# Substitutions in a minibinder against an Actinomycetes minor capsid protein

The binder covers a surface of the Actinomycetes minor capsid protein made mostly of loops, flanked by helices. It offers exposed backbone, several acidic side chains and a leucine-bearing patch near an arginine.

Target sequence: MTAPENPPSLSEEFAELLDELGVATYDPAGVGGNVFVLGLPADPDLAVRVATYAGVESDSKHGYDEPNVQVWVRGPRGNPVAAERLAQRVYLACHGLRPRTLPGGTPVLSCIGNQAGPIYVGPDEHGRHELSVNFRVELRRRGLRNRT

Starting design, an 86-residue minibinder: QEPSEEYVERYARNMKRKGTGKKMQVEVAAEQYPDIDEQIRFLEAVERKILEYLAEETDPATRERLRKNLELVREVLRELREERAQ

A model of the two together, with the target as the first chain:
Amino acid sequence: MTAPENPPSLSEEFAELLDELGVATYDPAGVGGNVFVLGLPADPDLAVRVATYAGVESDSKHGYDEPNVQVWVRGPRGNPVAAERLAQRVYLACHGLRPRTLPGGTPVLSCIGNQAGPIYVGPDEHGRHELSVNFRVELRRRGLRNRT
Amino acid sequence: QEPSEEYVERYARNMKRKGTGKKMQVEVAAEQYPDIDEQIRFLEAVERKILEYLAEETDPATRERLRKNLELVREVLRELREERAQ
Repeated sequence: MTAPENPPSLSEEFAELLDELGVATYDPAGVGGNVFVLGLPADPDLAVRVATYAGVESDSKHGYDEPNVQVWVRGPRGNPVAAERLAQRVYLACHGLRPRTLPGGTPVLSCIGNQAGPIYVGPDEHGRHELSVNFRVELRRRGLRNRT
Repeated sequence: QEPSEEYVERYARNMKRKGTGKKMQVEVAAEQYPDIDEQIRFLEAVERKILEYLAEETDPATRERLRKNLELVREVLRELREERAQ
């Protein structure tokens, strides 16, 4: 692993993590696979989007690297169970992760589901079922080579 | 419904680049299609693309990656065909 000039975003690292954990397939080029970062393309019908947002609801007096990671799951119209199963696999794979280094080199100390499982959101405009899985992630960014 | 040829190509090309394939990932890709015949047709199309890549590829690491992913696709195909036959 080299020190990147353009380090990957947390969303990109988490998307690659889902691939490493065997949950789904992330193509960093953004054209293949079924895990995406920016948004959900028209296909495949069974797909995952990873987004990161600052802990807007977080207690700012802690000043931490504890972003929220949202994993959005969309599944085919004719098989709502597929989306639910995939969302559950995401939850089970990520909730309670032991400390580890993400694929881009970012140390993760914990990853805890904000709810006890996926939340059903409803169908999209094309009748495809959507769920969300939300995590609070504790990071250590400045310590890649140096503990302080 | 027929698998998107564009998506089949994109999915198979990613298998050329990545060698970490696991059976569940192949199963999830197929599960985008609710009908088992559609799932089988999708994976058969992916299999054909991998074989086309192997016919042209000379880099040993890339060939090994493709072979491992081909084995996963074929394993899932075998399981789906058995399920359909029941």

Nothing here is measured in a lab: structures and outcomes alike are computed predictions. Each mutant is built on the best design so far, called the incumbent, and compared with it. All substitutions are in the binder.

## p.Arg10Tyr

Arg10, in binder helix 1, forms a salt bridge with target Asp43, rests against target Val31 and hydrogen-bonds to its backbone. With p.Arg10Tyr, predicted binding weakens sharply. The mutant has no reliable placement, plausibly because neutral tyrosine cannot replace the charge pair.

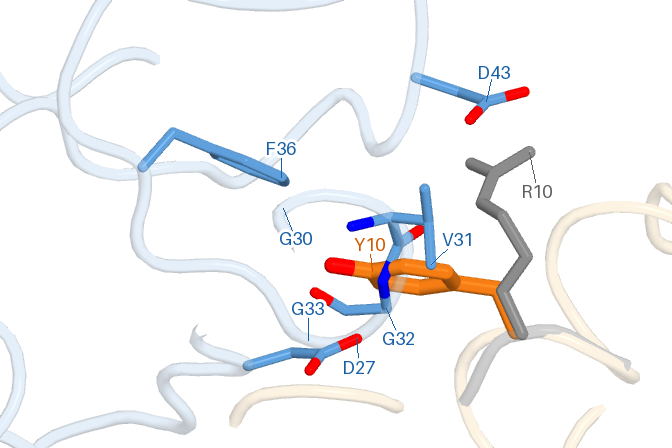
p.Arg10Tyr laid onto the earlier design's pose, with the old side chain gray, the new one orange and target residues, including Val31 and Asp43, blue. Only one of the repeated predictions is pictured each time, with dashes for its possible hydrogen bonds; the text follows the consensus of the predictions, so the two can differ.

## p.Gln25Asn + p.Val28Trp

In binder helix 2, Gln25 hydrogen-bonds to the backbone of target Asp19 and Ala24 and to the Asp19 side chain, while Val28 touches target Leu86. The pair yields a binder predicted to grip far less firmly than the incumbent. Its bound position is uncertain. Asparagine may be too short for those bonds, or tryptophan too bulky for its site.

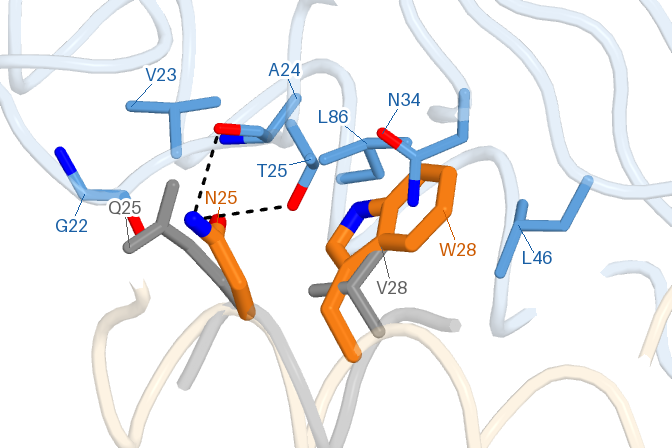
p.Gln25Asn + p.Val28Trp beside target Ala24, Leu46 and Leu86.

## p.Lys22Ser + p.Gln25Arg

The binder's loop residue Lys22 hydrogen-bonds to the backbone of target Glu20 and touches target Gly22, while Gln25 holds target Asp19 and Ala24. In the prediction, the pair appears to compromise binding severely. No dependable complex emerges. Arginine probably cannot reproduce the bonds of glutamine's amide, which both donates and accepts, though the serine may contribute.

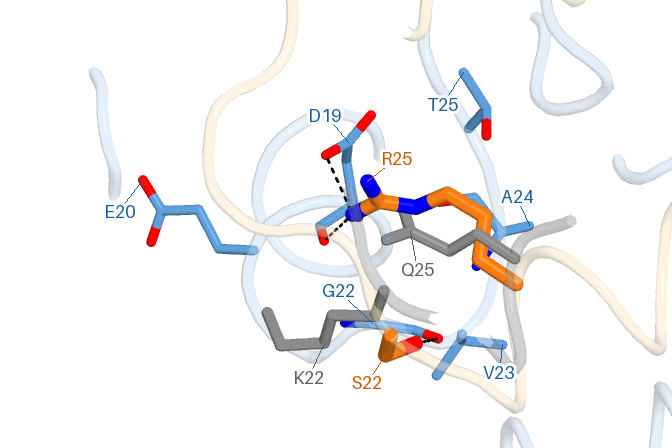
p.Lys22Ser + p.Gln25Arg near target Asp19, Glu20 and Gly22.

## p.Tyr7Phe

Tyr7, in binder helix 1, lies against target Gly33 and Pro44 and hydrogen-bonds to the Gly33 backbone. With p.Tyr7Phe, modelled binding weakens. Phenylalanine keeps only the Pro44 contact, suggesting that the hydroxyl's hold on the target loop is useful in this design.

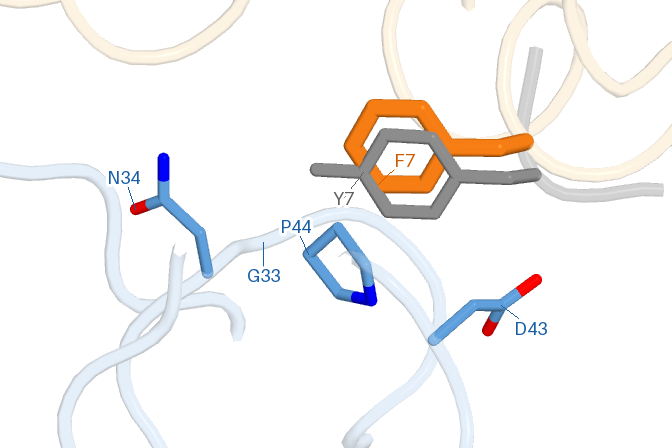
p.Tyr7Phe with target Gly33 and Pro44.

## p.Tyr7Ile + p.Lys18Phe

Binder Tyr7 meets target Gly33 and Pro44. Lys18, in a binder loop, forms salt bridges with target Glu16 and Asp19 and hydrogen-bonds to the backbone of target Tyr26. These substitutions yield a binder expected to hold the target far less firmly. It cannot be placed with confidence. Removing a positive charge beside two acids is a likely cost, inseparable here from losing the tyrosine.

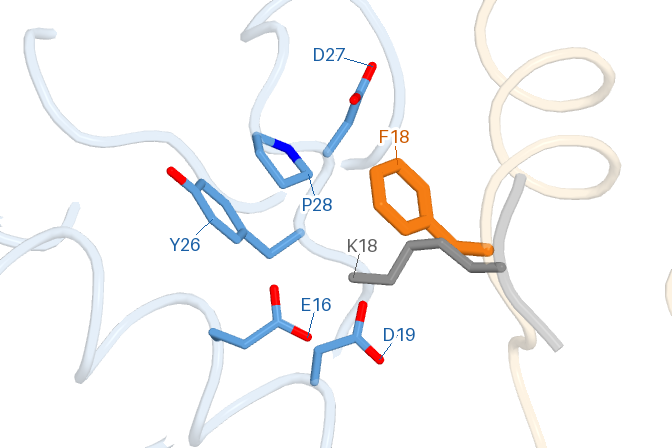
p.Lys18Phe laid onto the earlier design's pose, near target Glu16, Asp19 and Tyr26.

## p.Pro34Ala

Pro34, in the loop after binder helix 2, sits against target Gly78 and Asn79. As computed, p.Pro34Ala appears to boost binding, and the mutant becomes the incumbent. Alanine keeps both contacts, and binder Val28 now also reaches target Leu46. Releasing proline's backbone constraint may let the helix settle closer.

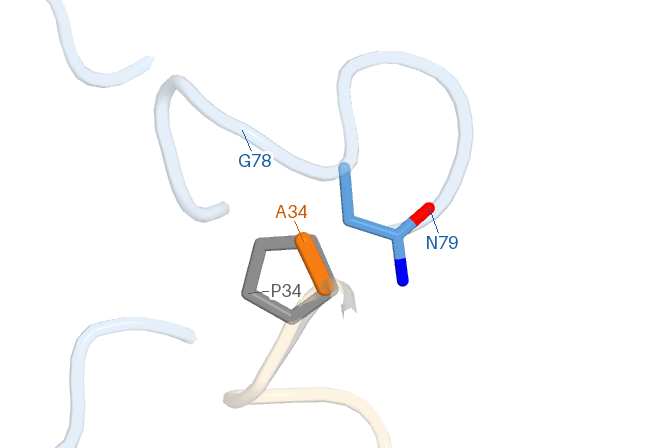
p.Pro34Ala beside target Gly78 and Asn79.

## p.Glu27Leu + p.Ala29Met

In binder helix 2, Glu27 has no lasting target contact and Ala29 only grazes target Asn34. With both substitutions, predicted binding improves, and both are carried forward. Met29 lies against target Gly33 and Asn34, and binder Asn14 gains contact with target Gly32. The longer methionine probably fills space along this loop. Leu27 finds no steady partner, but an indirect contribution remains possible.

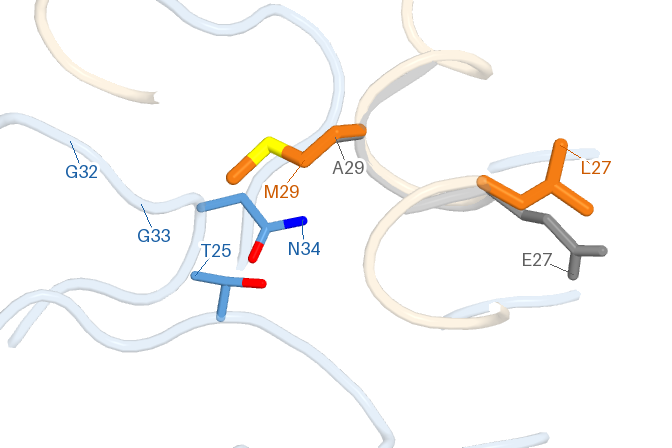
p.Glu27Leu + p.Ala29Met with target Thr25, Gly33 and Asn34.

## p.Arg10His + p.Met24Pro

Binder Arg10 engages target Val31 and Asp43, and Met24, in helix 2, leans on target Arg89. The pair yields a binder with a much looser predicted grip than the incumbent. His10 still touches Val31 but makes neither the salt bridge nor the hydrogen bond. Pro24 leaves Arg89 and just brushes target Gly22, while binder Lys22 trades its Gly22 contact for a bond to the backbone of target Glu20. Histidine probably lacks the reach and charge, and proline may distort the helix.

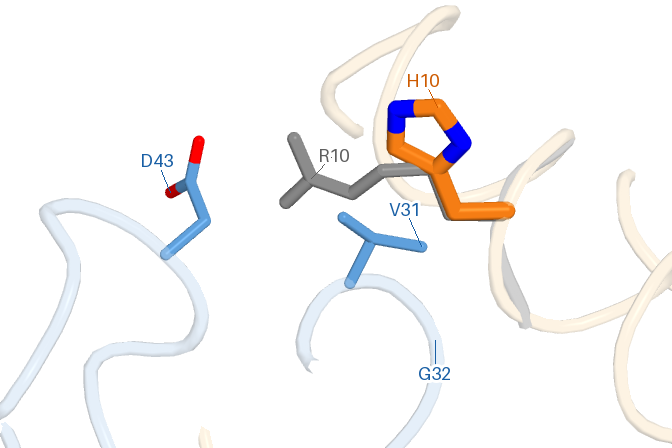
p.Arg10His near target Val31, Gly32 and Asp43.

## p.Tyr7Phe + p.Glu38Thr

Binder Tyr7 bonds to the backbone of target Gly33 and touches target Pro44, while Glu38, in helix 3, has no stable target contact. In the model, the pair appears to boost binding, making this mutant the incumbent. Phe7 keeps Pro44 alone and Thr38 gains no partner, so the contacts do not explain the gain. Since p.Tyr7Phe by itself does worse in the starting design, either Thr38 or the intervening substitutions may make the difference.

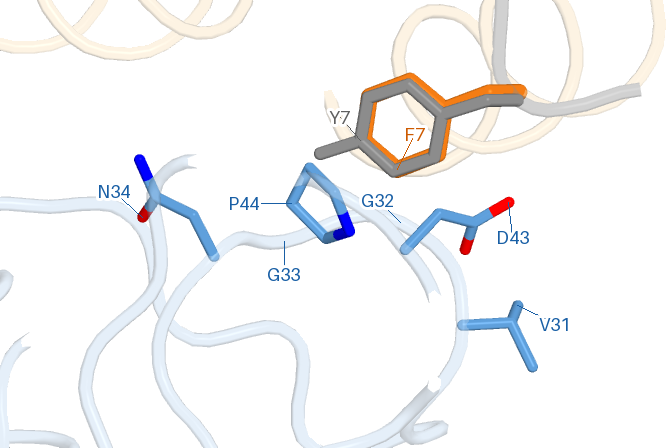
p.Tyr7Phe among target Gly32, Gly33, Asp43 and Pro44.

## p.Val28Ser

Binder Val28 nestles against target Leu46 and Leu86. With p.Val28Ser, predicted binding holds about steady, and the incumbent stays. Serine gives up both leucines but hydrogen-bonds to target Asn34, and binder Glu31 gains contact with target Ala82. The new interactions may offset the lost hydrophobic packing.

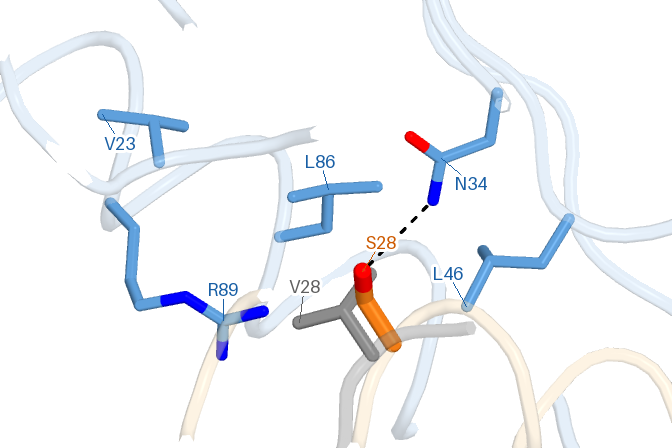
p.Val28Ser with target Asn34, Leu46 and Leu86.

## p.Tyr11Asn

Tyr11, in binder helix 1, only skims target Thr25 and Gly32. The substitution yields a binder computed to grip far less firmly. Asn11 has no steady contact, and binder Arg10, Asn14 and Met29 lose their packing against target Val31, Asp27 and Gly33, respectively. Binder Glu31 and Ala34 pick up contacts with target Asn79. The tyrosine ring may therefore brace neighbouring interface residues.

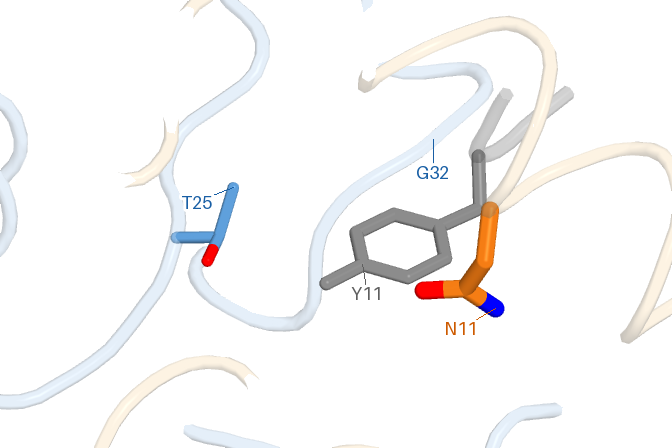
p.Tyr11Asn near target Thr25 and Gly32.

## p.Lys22Arg + p.Glu31Asp

Binder Lys22 touches target Gly22, and Glu31, in helix 2, lightly contacts target Leu46, Pro76, Ala82 and Arg89. As modelled, the pair appears to compromise binding. Arg22 keeps Gly22 and adds a bond to the backbone of target Leu21, but Asp31 no longer reaches Arg89, and binder Val28 loses Leu46. The shorter acid may weaken a charge attraction, or either substitution may shift the helix.

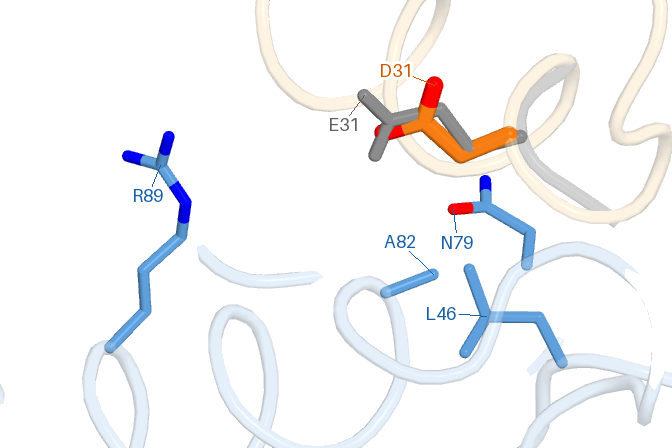
p.Glu31Asp with target Leu46, Asn79, Ala82 and Arg89.

## p.Tyr11Thr + p.Met24Arg

Binder Tyr11 grazes target Thr25 and Gly32, while Met24 rests on target Arg89. With these substitutions, computed binding weakens greatly. Thr11 makes no lasting contact, and binder Asn14 loses target Gly32. Arg24 still lies against Arg89, bringing two positive charges together. Both repulsion and the missing ring could be responsible.

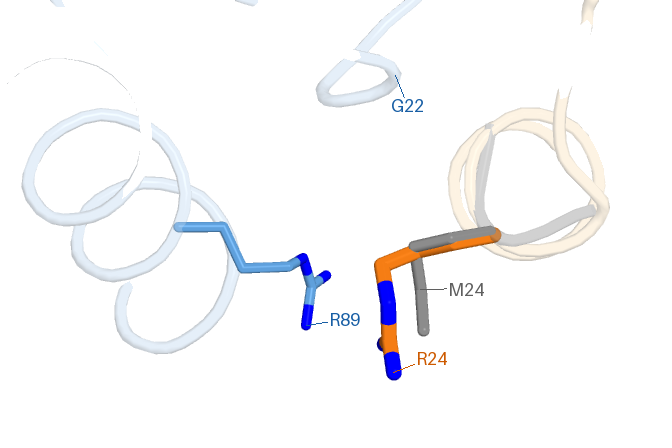
p.Met24Arg beside target Gly22 and Arg89.

## p.Lys22Trp + p.Gln25Met

Binder Lys22 and Gln25 both touch target Gly22, and Gln25 hydrogen-bonds to target Asp19 and Ala24. The pair yields a binder predicted to hold on much less firmly. Trp22 retains Gly22, and Met25 fits against Asp19, Gly22 and Ala24 without any hydrogen bond. Filling the site apparently cannot replace the amide's polar bonds, although tryptophan's share is unknown.

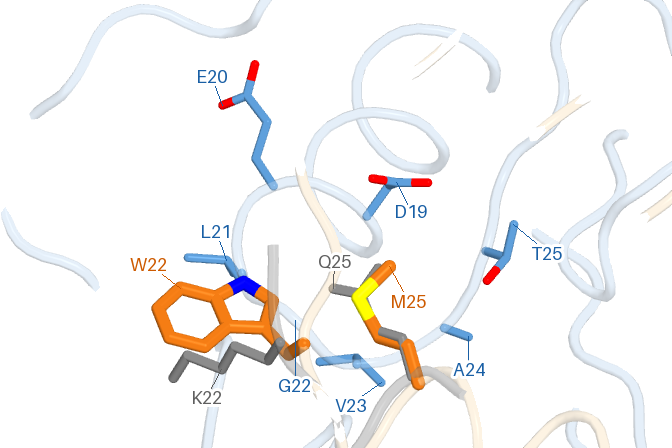
p.Lys22Trp + p.Gln25Met near target Asp19, Gly22 and Ala24.

## p.Phe7His + p.Gln25Leu

Binder Phe7 rests on target Pro44, and Gln25 bonds to target Asp19 and Ala24. In the prediction, these substitutions appear to compromise binding heavily. There is no trustworthy pose to inspect. Leucine's side chain cannot hydrogen-bond, a likely cost, and the more polar histidine may suit Pro44 less well.

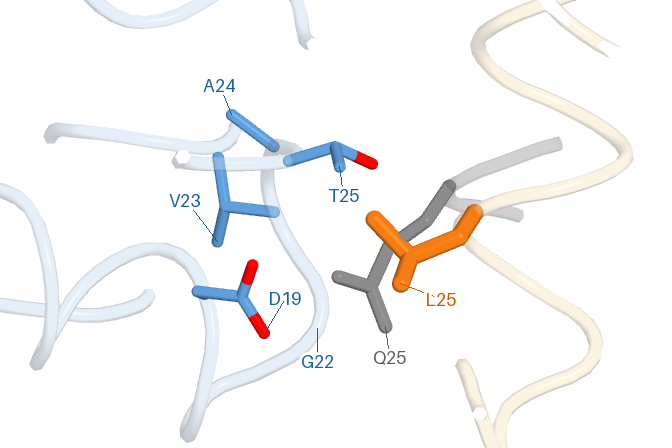
p.Gln25Leu with target Asp19, Gly22 and Ala24.

## p.Phe7Leu + p.Glu31Phe

Binder Phe7 contacts target Pro44, while Glu31 sits loosely by target Leu46, Pro76, Ala82 and Arg89. With this pair, expected binding falls steeply. Leu7 touches target Asp43 and Pro44, the Phe31 backbone hydrogen-bonds to target Asn79, and binder Ala34 also meets Asn79. These contacts do not account for the drop, though losing an acid near Arg89 or a ring at binder position 7 might.

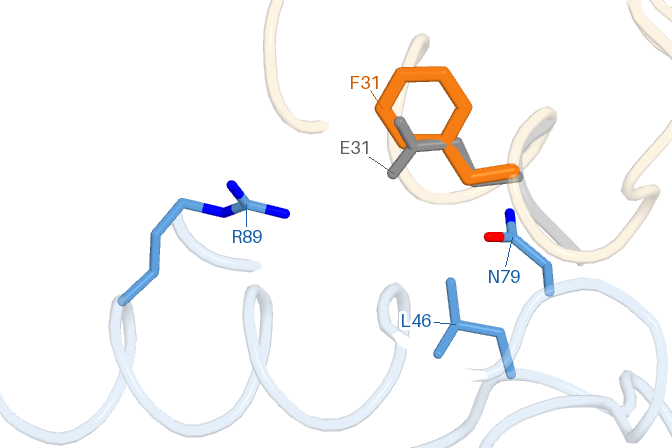
p.Glu31Phe near target Leu46, Asn79 and Arg89.

## p.Gln1Leu + p.Arg10Tyr

Gln1, at the binder's amino terminus, brushes target Asp45, and Arg10 bonds to target Val31 and Asp43. The pair yields a binder modelled to grip less firmly than the incumbent. Leu1 remains peripheral. Tyr10 touches Val31 without the hydrogen bond or salt bridge, and binder Phe7 gains target Gly32. Losing arginine's polar bonds is again the likely cause.

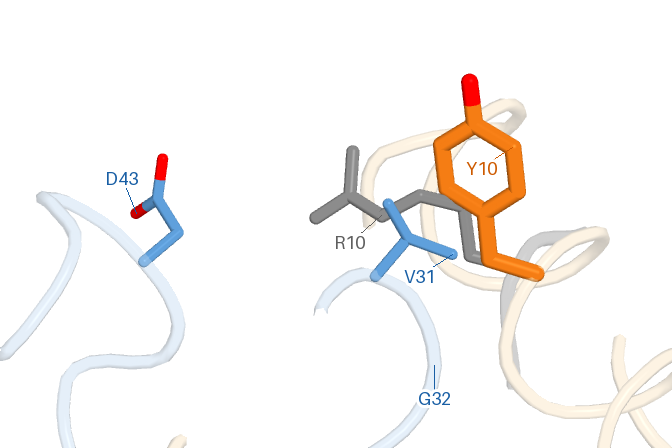
p.Arg10Tyr beside target Val31, Gly32 and Asp43.

## p.Gln25Ile

Binder Gln25 lies against target Gly22 and Ala24 while hydrogen-bonding to target Asp19 and Ala24. As computed, p.Gln25Ile appears to compromise binding severely. Isoleucine keeps the packing but none of the bonds, and binder Lys22 loses Gly22. This single substitution isolates position 25 and suggests that its hydrogen bonds are what matter.

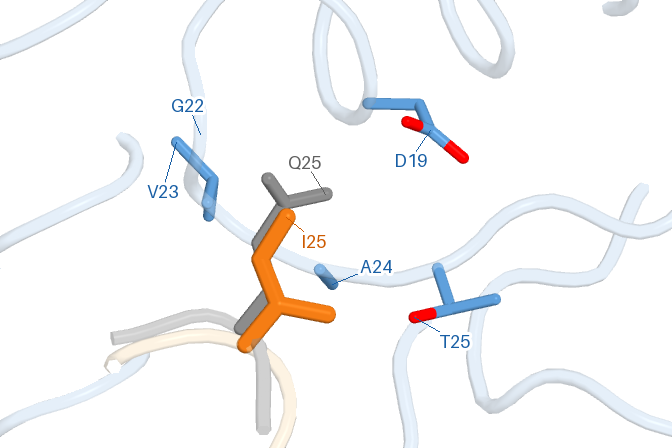
p.Gln25Ile with target Asp19, Gly22 and Ala24.

## p.Tyr7Phe + p.Glu27Leu + p.Ala29Met + p.Pro34Ala + p.Glu38Thr

The best design overall carries these five substitutions. It is predicted to bind far better than the starting design, and its interface is modelled with confidence.

Final sequence: QEPSEEFVERYARNMKRKGTGKKMQVLVMAEQYADIDTQIRFLEAVERKILEYLAEETDPATRERLRKNLELVREVLRELREERAQ

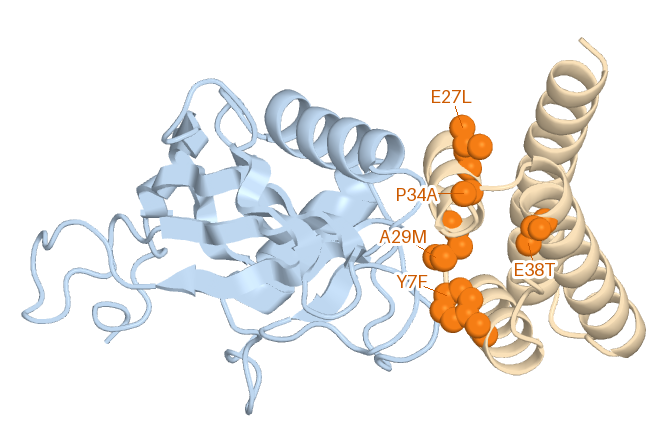
The whole final complex, with the target pale blue, the binder pale orange and side chains that differ from the start as orange spheres.

## What this target wants from a binder

The predictions favor polar side chains that reach the target's acids and exposed backbone. Binder position 25 calls for glutamine, bonded to target Asp19 and Ala24, and position 10 for arginine, bonded to target Val31 and Asp43. Every mutant replacing either does worse. Binder Lys18 pairs with target Glu16 and Asp19, and binder Arg17 with target Asp27, although Lys18 is changed only in a pair and Arg17 is untested.

Around these anchors, the predictions favor tyrosine at binder position 11, probably as a support, and alanine over proline at 34. Methionine at 29, along target Thr25, Gly33 and Asn34, and an aromatic ring at 7, on target Pro44, also look suitable, on evidence from paired substitutions. Position 28 accepts valine against the target's leucines or serine bonded to target Asn34.

The predictions argue against trading the polar anchors for hydrophobic side chains, even when packing survives, and against small polar residues at binder position 11. Less certainly, because each comes with a second substitution, they disfavor tryptophan at 28, aspartate or phenylalanine at 31, and proline or a positive charge at 24, next to target Arg89.